Scientist: The site's most distinctive residue is a tryptophan, in a loop beside a leucine and a glutamate. The target is a yippee-like protein from Pneumocystis, possibly one domain of it.

Its sequence: MKEVSLKDFNSYFCICGEYSLSISTDLKNLPKRQYDNALIVNKTKHTFRITFIKQPEPLILERENGYEKRWMYTCRRCELWLAYELQGVETAKNYLYIISKALISEPFAIS

The starting nanobody: DVQLQASGGGSVQAGGSLRLSCVASQNIDSFFQMGWYRQVPGSQRERVALIRGDEKGYAGSVEGRFTISRDNAKNSIYLQMNNLKPEDSAVYYCRANDGDSYWGQGTQVTVSS

The two are predicted to dock like this:
């Protein structure tokens, strides 16, 4: 396995401007979940660092043919929902789902 | 200068229903997400329901009893609360987030057994 240098990482921010994610790929290269266009991070394939906070209780989302439990992650500053997992603490967690349009690459307007 | 006004609270007996309303001072299409929270004195504020686009999410304690909805023409979100229980008694707050977070004034819900 080759070591990934820090300059190969891309940093992303909550729409509020708070630093949220560094990852060893460009987010546009990640596959999208068909249901909600969430970006799929395979934890075994990517090196990443997050600052957003996993919430202890899942939310129950309505779906056309049932429901979906999501363990949400919220921005450490504004508590916006940035990401989620579909598996609770009792199973191996291979995927992190990044909510569509919740992260930006440029945290502040250039004046 | 976003303002949210929550209303519709009151007193009901267990098993009853209430409908909360939250009116925004601007078009709610501009918010990334909106939702309802509640707080009992001495406890942390907890999430009750969330709406983001067409997605609606609920805390497990209210799923199946509460329904969040949105009316863009009226710049409002609602919380229909059915089969109310004494443990649902709290001050309810609406929230909107577009990168900044905005909170409404609370509305008291009291459910007696």
């Amino acid at each position: 396995m080759k070591e990934v240098s820090l300059k190969d990482f891309n940093s992303y921010f909550c729409i509020c401007g708070e630093y949220s994610l560094s990852i060893s790929t460009d987010l546009k290269n990640l596959p999208k979940r068909q249901y909600d266009n969430a970006l799929i991070v395979n934890k075994t394939k990517h090196t990443f660092r997050i600052t957003f906070i996993k919430q202890p209780e899942p939310l129950i989302l309505e779906r056309e043919n049932g429901y979906e439990k999501r363990w949400m992650y919220t921005c450490r500053r504004c508590e916006l929902w940035l990401a989620y997992e579909l598996q609770g603490v009792e199973t191996a967690k291979n995927y992190l789902y990044i909510i569509s349009k919740a992260l930006i690459s440029e945290p502040f307007a250039i004046s | 200068d976003v303002q949210l006004q929550a209303s519709g609270g009151g007193s009901v007996q267990a098993g009853g229903s209430l409908r909360l309303s939250c009116v925004a001072s601007q078009n709610i299409d501009s918010f990334f997400q909106m939702g309802w929270y509640r707080q009992v004195p001495g406890s942390q504020r907890e999430r009750v329901a969330l709406i983001r686009g067409d997605e609606k999410g609920y805390a497990g304690s209210v799923e199946g009893r509460f329904t969040i909805s949105r009316d863009n023409a009226k710049n409002s979100i609602y919380l229909q609360m059915n089969n109310l229980k004494p443990e649902d008694s709290a001050v309810y707050y609406c929230r909107a987030n577009d990168g900044d977070s905005y909170w409404g004034q609370g509305t008291q819900v009291t459910v007696s057994s």

Colleague: Numbering is sequential along each chain, with no antibody scheme. The structures are modelled, and every binding effect is a prediction drawn from them, not a measurement.

Scientist: Each step modifies the incumbent, the best design so far. Is it correct that F32L outperforms the starting design?

Colleague: No, predicted performance is on par, so Phe32 stays. In CDR1, it lies against the target's Ile15, Leu80, Ile99, Lys101 and Ala102. Leucine reaches only Ile15 and Leu80, suggesting that the ring's extra reach adds little.

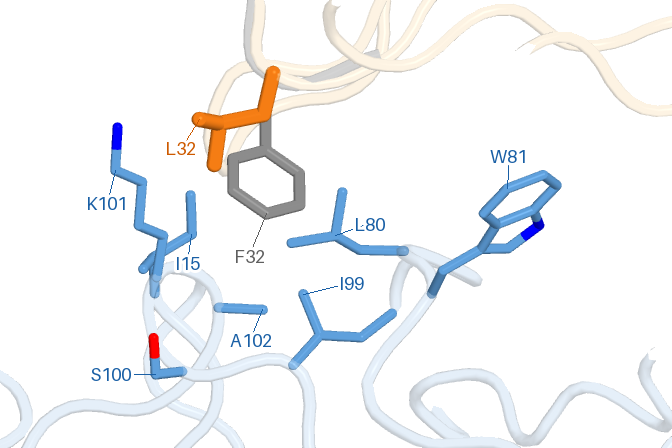
F32L near the target's Ile15, Leu80 and Ile99, with the old side chain gray, the new one orange and target residues blue. The close-ups each come from a single predicted structure, whose polar contacts are dashed; some don't hold up in repeat predictions, and the text doesn't count them.

Scientist: Does G57F with D98S weaken the interaction?

Colleague: No, it is predicted to tighten, and both replacements carry forward. In CDR2, Gly57 only grazes the target, whereas phenylalanine rests on its Leu59, Leu61, Arg70 and Trp81. Position 98 in CDR3 just brushes target Ile15 either way. Covering that largely hydrophobic patch is the likelier cause, though the replacements are not separated.

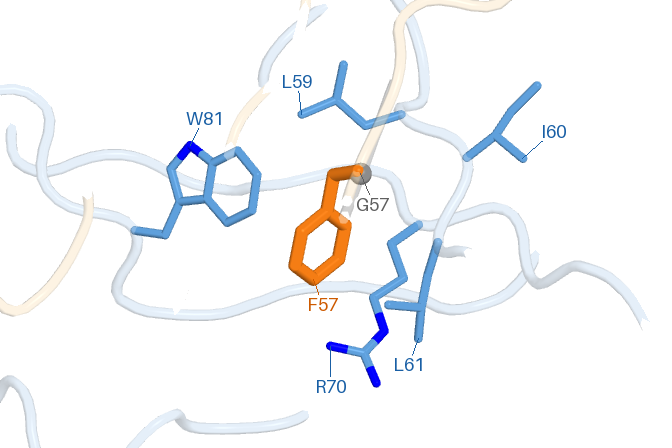
G57F beside the target's Leu59, Leu61, Arg70 and Trp81.

Scientist: Is binding gained or reduced with S101E?

Colleague: Reduced, by prediction. Ser101 in CDR3 skims target Cys78. Glutamate brings a negative charge near target Glu79, against which the binder's Arg95 stops packing. Repulsion is a plausible explanation.

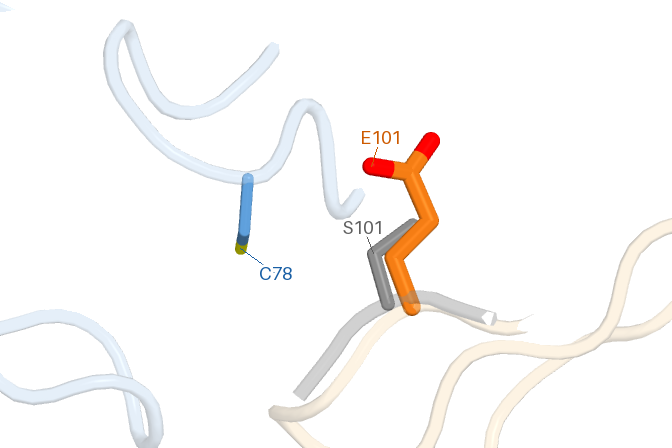
S101E beside the target's Cys78.

Scientist: Is Q33A with Y58T favourable or unfavourable?

Colleague: Strongly unfavourable in the prediction, with no reliable bound arrangement. In the incumbent, CDR1's Gln33 touches target Leu80 and hydrogen-bonds to the Trp81 backbone, which alanine's side chain cannot do. CDR2's Tyr58 pairs backbone to backbone with target Ile60. Threonine could in principle keep that bond, but either replacement may be responsible.

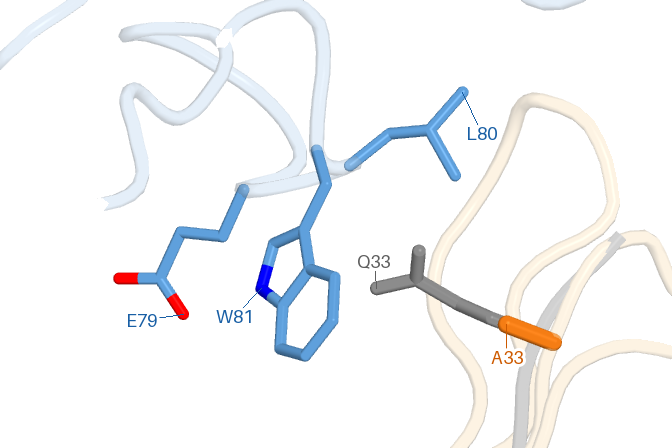
Q33A, laid onto the earlier design's pose, near the target's Glu79, Leu80 and Trp81.

Scientist: What's the verdict on R52Y with S101Y?

Colleague: Favourable: stronger predicted binding, making this the incumbent. Arg52 in CDR2 touches target Ile99 but sits near the similarly charged Arg70. Tyrosine removes that repulsion, adds packing on Leu80 and Trp81, and hydrogen-bonds to the Trp81 backbone. The binder's Tyr101 also settles against target Cys78. Together these apparently outweigh a lost salt bridge between the binder's Arg95 and target Glu79.

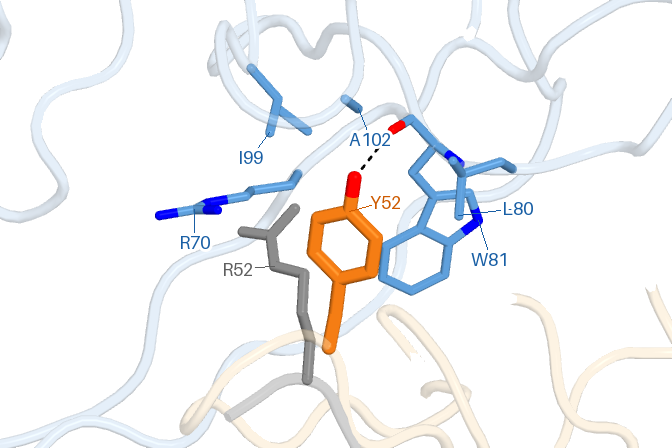
R52Y among the target's Arg70, Leu80, Trp81 and Ile99.

Scientist: Does K56I with N97W strengthen binding?

Colleague: No, predicted binding gets much weaker, and the pose shifts. CDR2's Lys56 has a backbone hydrogen bond with target Glu62, while isoleucine holds no lasting contact. CDR3's Asn97 touches target Leu80 and bonds to the Cys78 backbone; tryptophan trades that bond for packing on Ile15. The binder's Tyr52 loses its bond to Trp81 too. The added bulk may push the binder out of register.

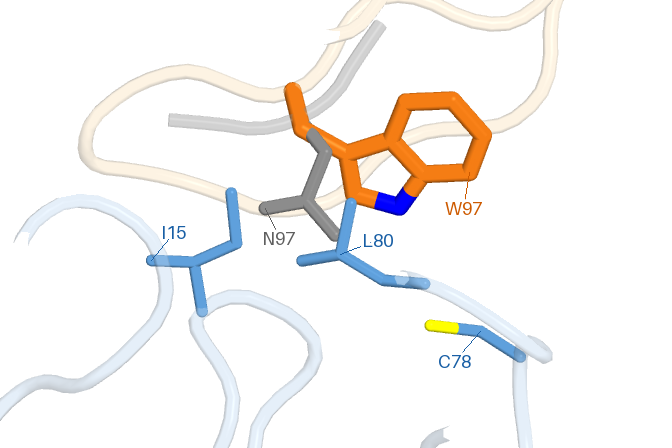
N97W near the target's Ile15, Cys78 and Leu80, with the old binder laid onto the new pose.

Scientist: Is it correct that F57G with N97Q outperforms the incumbent?

Colleague: No, it is predicted to underperform. Glycine gives up the ring's contacts with the target's Leu59, Leu61, Arg70 and Trp81. Glutamine touches Cys78 and Leu80 but misses asparagine's hydrogen bond, perhaps because it is longer. The binder's Tyr52 and Lys56 also lose their bonds to the target backbone, so the damage seems to spread.

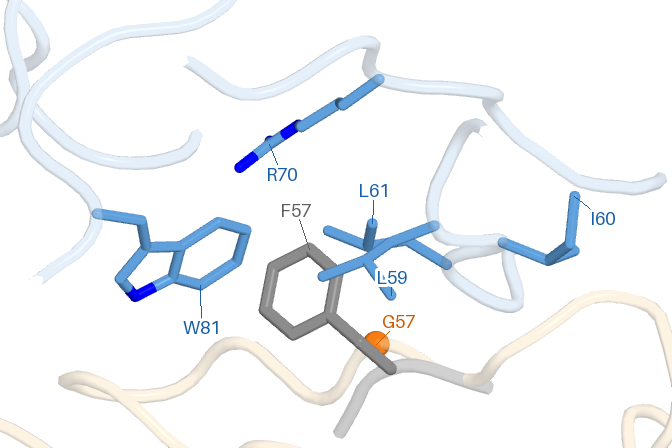
F57G beside the target's Leu59, Leu61, Arg70 and Trp81.

Scientist: Does L50M weaken the interaction?

Colleague: No, it tightens in the prediction, and Met50 joins the incumbent. Both side chains at this CDR2 position lean on target Trp81, and the binder's Glu55 and Phe57 actually lose contact with target Arg70. The contacts don't explain the gain, though flexible methionine may fit the indole ring better.

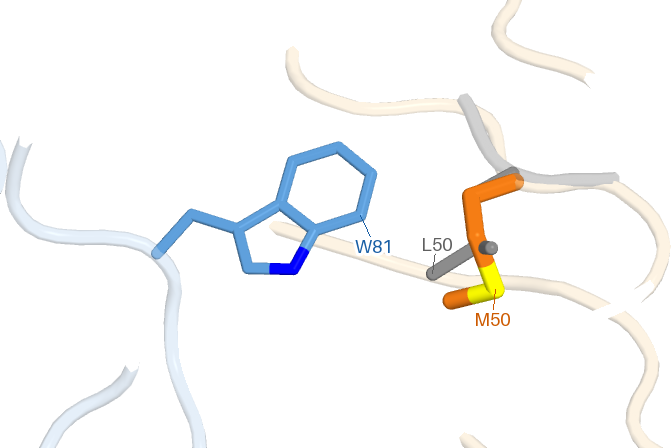
L50M beside the target's Trp81.

Scientist: Is binding gained or reduced with Q33F and F57G?

Colleague: Greatly reduced, in the prediction, and no convincing complex emerges. Gln33 lies against the target's Leu80 and Trp81, and Phe57 against its Leu59, Leu61 and Trp81. Adding bulk at one position while emptying the other may disrupt the fit around that tryptophan.

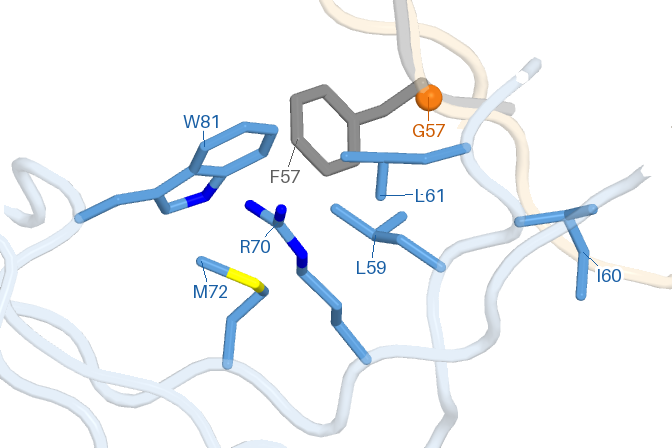
F57G near the target's Leu59, Leu61, Met72 and Trp81.

Scientist: Is Y52W with Y58D favourable or unfavourable?

Colleague: Predicted to be very unfavourable, with the binder's placement left uncertain. Tryptophan replaces the tyrosine fitted against the target's Leu80, Trp81 and Ile99. Aspartate, at the position paired with target Ile60, might put a negative charge near Glu62, but without a dependable structure that is conjecture.

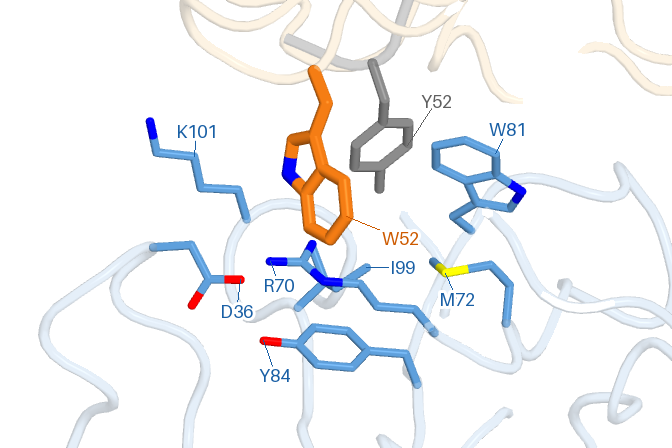
Y52W near the target's Arg70, Trp81 and Ile99.

Scientist: What's the verdict on Y52W with G99V?

Colleague: Unfavourable: weaker predicted binding. Trp52 keeps the target's Trp81 and Ile99 but loses Leu80 and the backbone hydrogen bond. Valine in CDR3, like the glycine before it, hardly meets the target's Ile15 and Cys16. The lost tyrosine contacts are the likelier cause, and this milder drop suggests that Y58D contributes to the previous one.

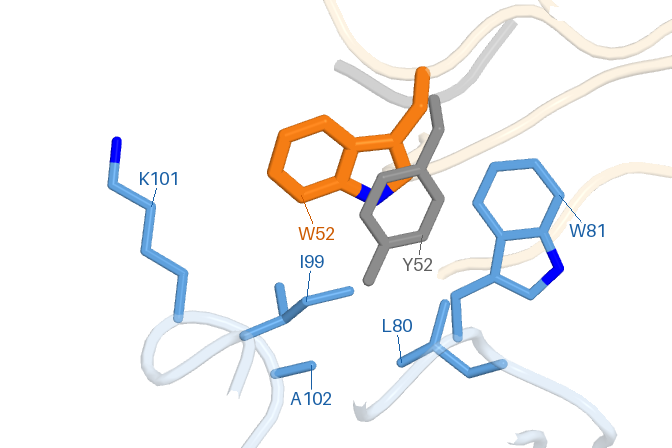
Y52W beside the target's Leu80, Trp81 and Ile99.

Scientist: Does F57Y with N97G strengthen binding?

Colleague: No, it is expected to weaken. Tyr57 keeps phenylalanine's contacts and adds a hydrogen bond to target Arg70. Gly97, however, lets go of the target's Cys78 and Leu80, and the binder's Arg95 loses its own bond to the Cys78 backbone. A loosened CDR3 could be masking any benefit from the tyrosine.

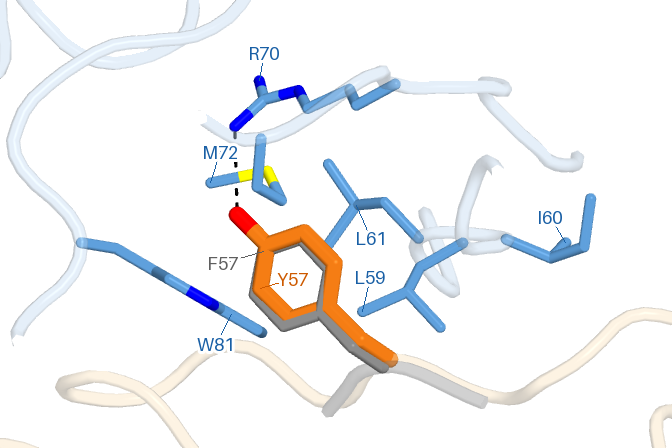
F57Y beside the target's Leu59, Leu61, Arg70 and Trp81.

Scientist: Is it correct that E55V with N97V outperforms the incumbent?

Colleague: No, it is predicted to underperform by a wide margin, in a different pose. CDR2's Glu55 hydrogen-bonds to target Tyr35, despite sitting near the negative Asp36. Val55 instead lies on Leu59, Leu61, Arg70 and Trp81, the patch Phe57 largely covers in the incumbent. Val97 touches Ile15 and Leu80 without bonding to Cys78. Those polar contacts may be what sets the binder's orientation.

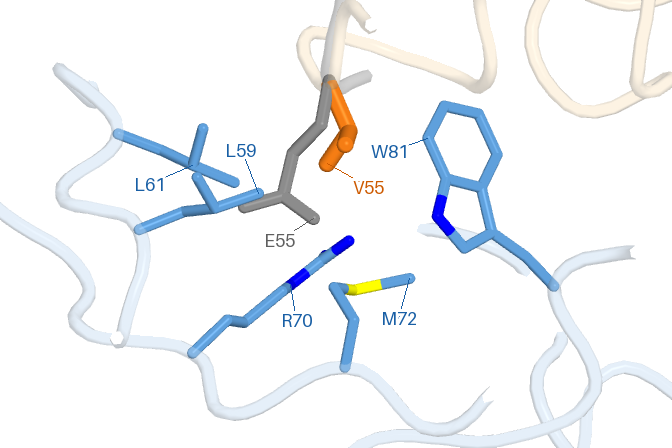
E55V near the target's Leu59, Leu61, Arg70 and Trp81, with the old binder laid onto the new pose.

Scientist: Does Y58W with S98V weaken the interaction?

Colleague: Yes, considerably, by prediction. Trp58 keeps the backbone bond with target Ile60 and adds contact with Glu62, while Val98 loses serine's faint touch on Ile15. Elsewhere, the binder's framework Glu63 loses its packing and hydrogen bond with target Tyr67. The larger ring might disturb that edge, but the contacts only partly account for so large a drop.

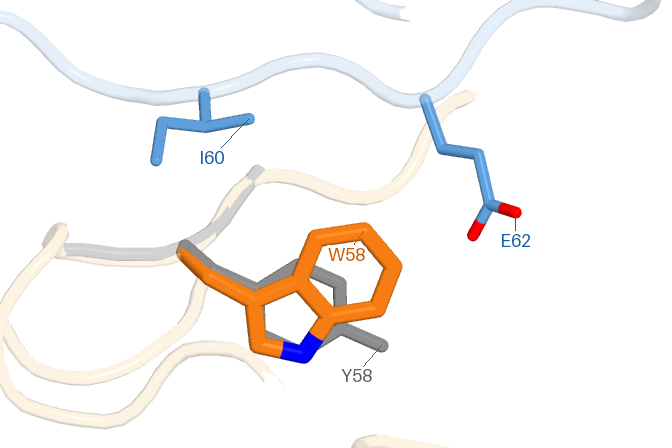
Y58W beside the target's Ile60 and Glu62.

Scientist: Is binding gained or reduced with Y52F and N97Q?

Colleague: The prediction is reduced binding. Phe52 touches the target's Trp81, Ile99 and Lys101 but leaves Leu80 and, lacking a hydroxyl, makes no bond to the Trp81 backbone. Gln97 retains only Leu80. Each replacement removes a hydrogen bond to the same target loop, so either could matter.

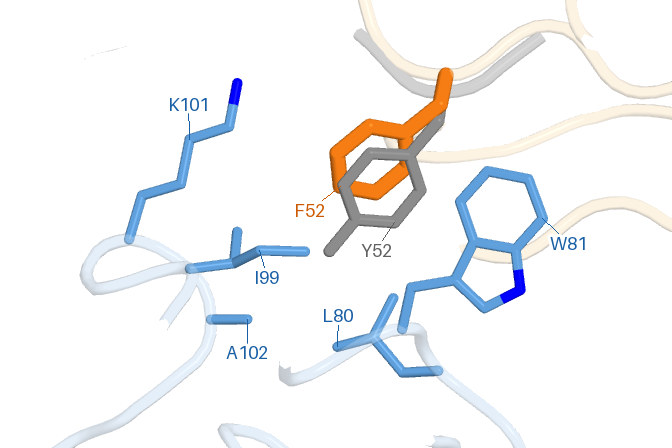
Y52F near the target's Leu80, Trp81, Ile99 and Lys101.

Scientist: Is F32Y with Y58F favourable or unfavourable?

Colleague: Neither; it looks neutral in the prediction, and the incumbent stands. Tyr32 keeps target Ile15 but loses Lys101. Phe58 preserves the backbone pairing with Ile60 and touches Glu62. Unless opposing effects cancel, a hydroxyl matters little at either position.

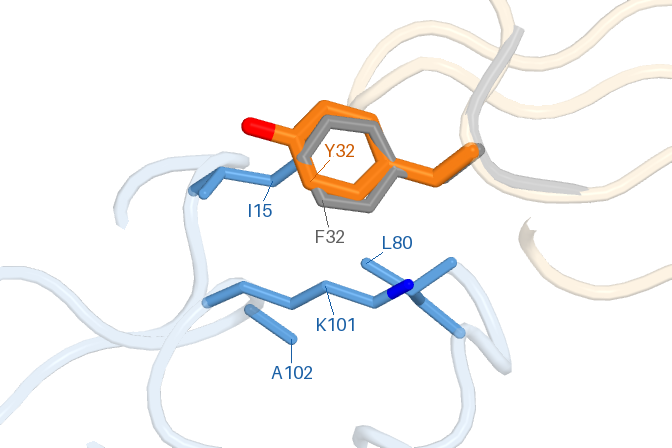
F32Y near the target's Ile15, Leu80 and Lys101.

Scientist: What's the verdict on Y52F with F57G?

Colleague: Unfavourable: binding is predicted to weaken. Phe52 moves onto the target's Leu59, Leu61 and Trp81, the patch that position 57 vacates, abandoning Leu80, Ile99 and the backbone bond. The binder's Glu55 and Lys56 lose their hydrogen bonds as well. One ring seemingly cannot serve both surfaces.

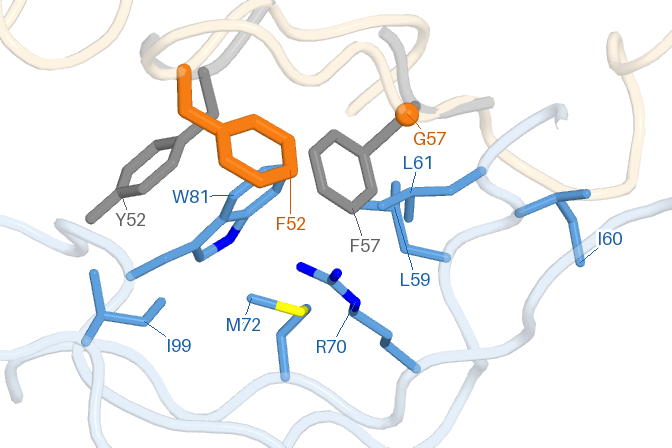
Y52F and F57G near the target's Leu59, Leu61, Trp81 and Ile99.

Scientist: Which design is best overall?

Colleague: The one carrying L50M, R52Y, G57F, D98S and S101Y. It has a confidently modelled interface and is predicted to bind far better than the starting nanobody.

Its sequence: DVQLQASGGGSVQAGGSLRLSCVASQNIDSFFQMGWYRQVPGSQRERVAMIYGDEKFYAGSVEGRFTISRDNAKNSIYLQMNNLKPEDSAVYYCRANSGDYYWGQGTQVTVSS

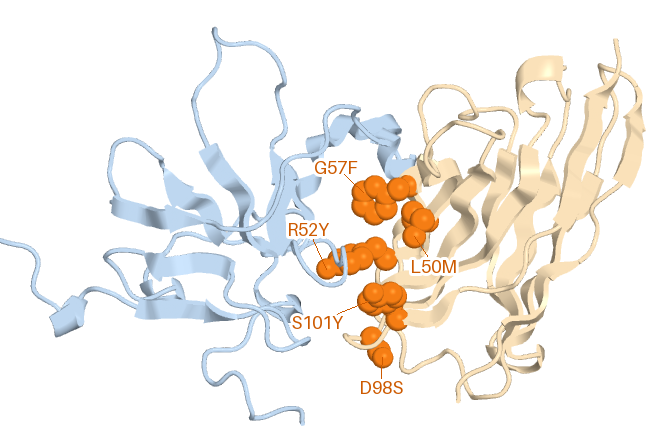
The final complex, with the target pale blue, the binder pale orange and side chains that differ from the start as orange spheres.

Scientist: What does this target want from a binder?

Colleague: The predictions favour surrounding its Trp81 with well-fitted side chains. On the binder, that means flexible methionine at 50, glutamine at 33, an aromatic ring at 57 that also covers the target's Leu59 and Leu61, and tyrosine at 52 to combine packing with a bond to the Trp81 backbone.

Polar contacts appear to hold that core in place. The binder's Asn97 and Arg95 bond to the target's Cys78 backbone, with Tyr101 packed alongside. Its Lys56 and Tyr58 pair with the strand bearing target Ile60 and Glu62, while its Arg47, Glu55 and Glu63 reach the target's Gln55, Tyr35 and Tyr67. Position 32 tolerates leucine or tyrosine, and 58 seems to accept phenylalanine.

The predictions argue against negative charge near target Glu79 and, less directly, positive charge near Arg70. They also disfavour emptying position 57, putting a residue unlike tyrosine at 58, or trading the hydrogen bonds at 52, 55 and 97 for hydrophobic bulk. Most of those warnings rest on paired replacements, so each residue's share remains uncertain.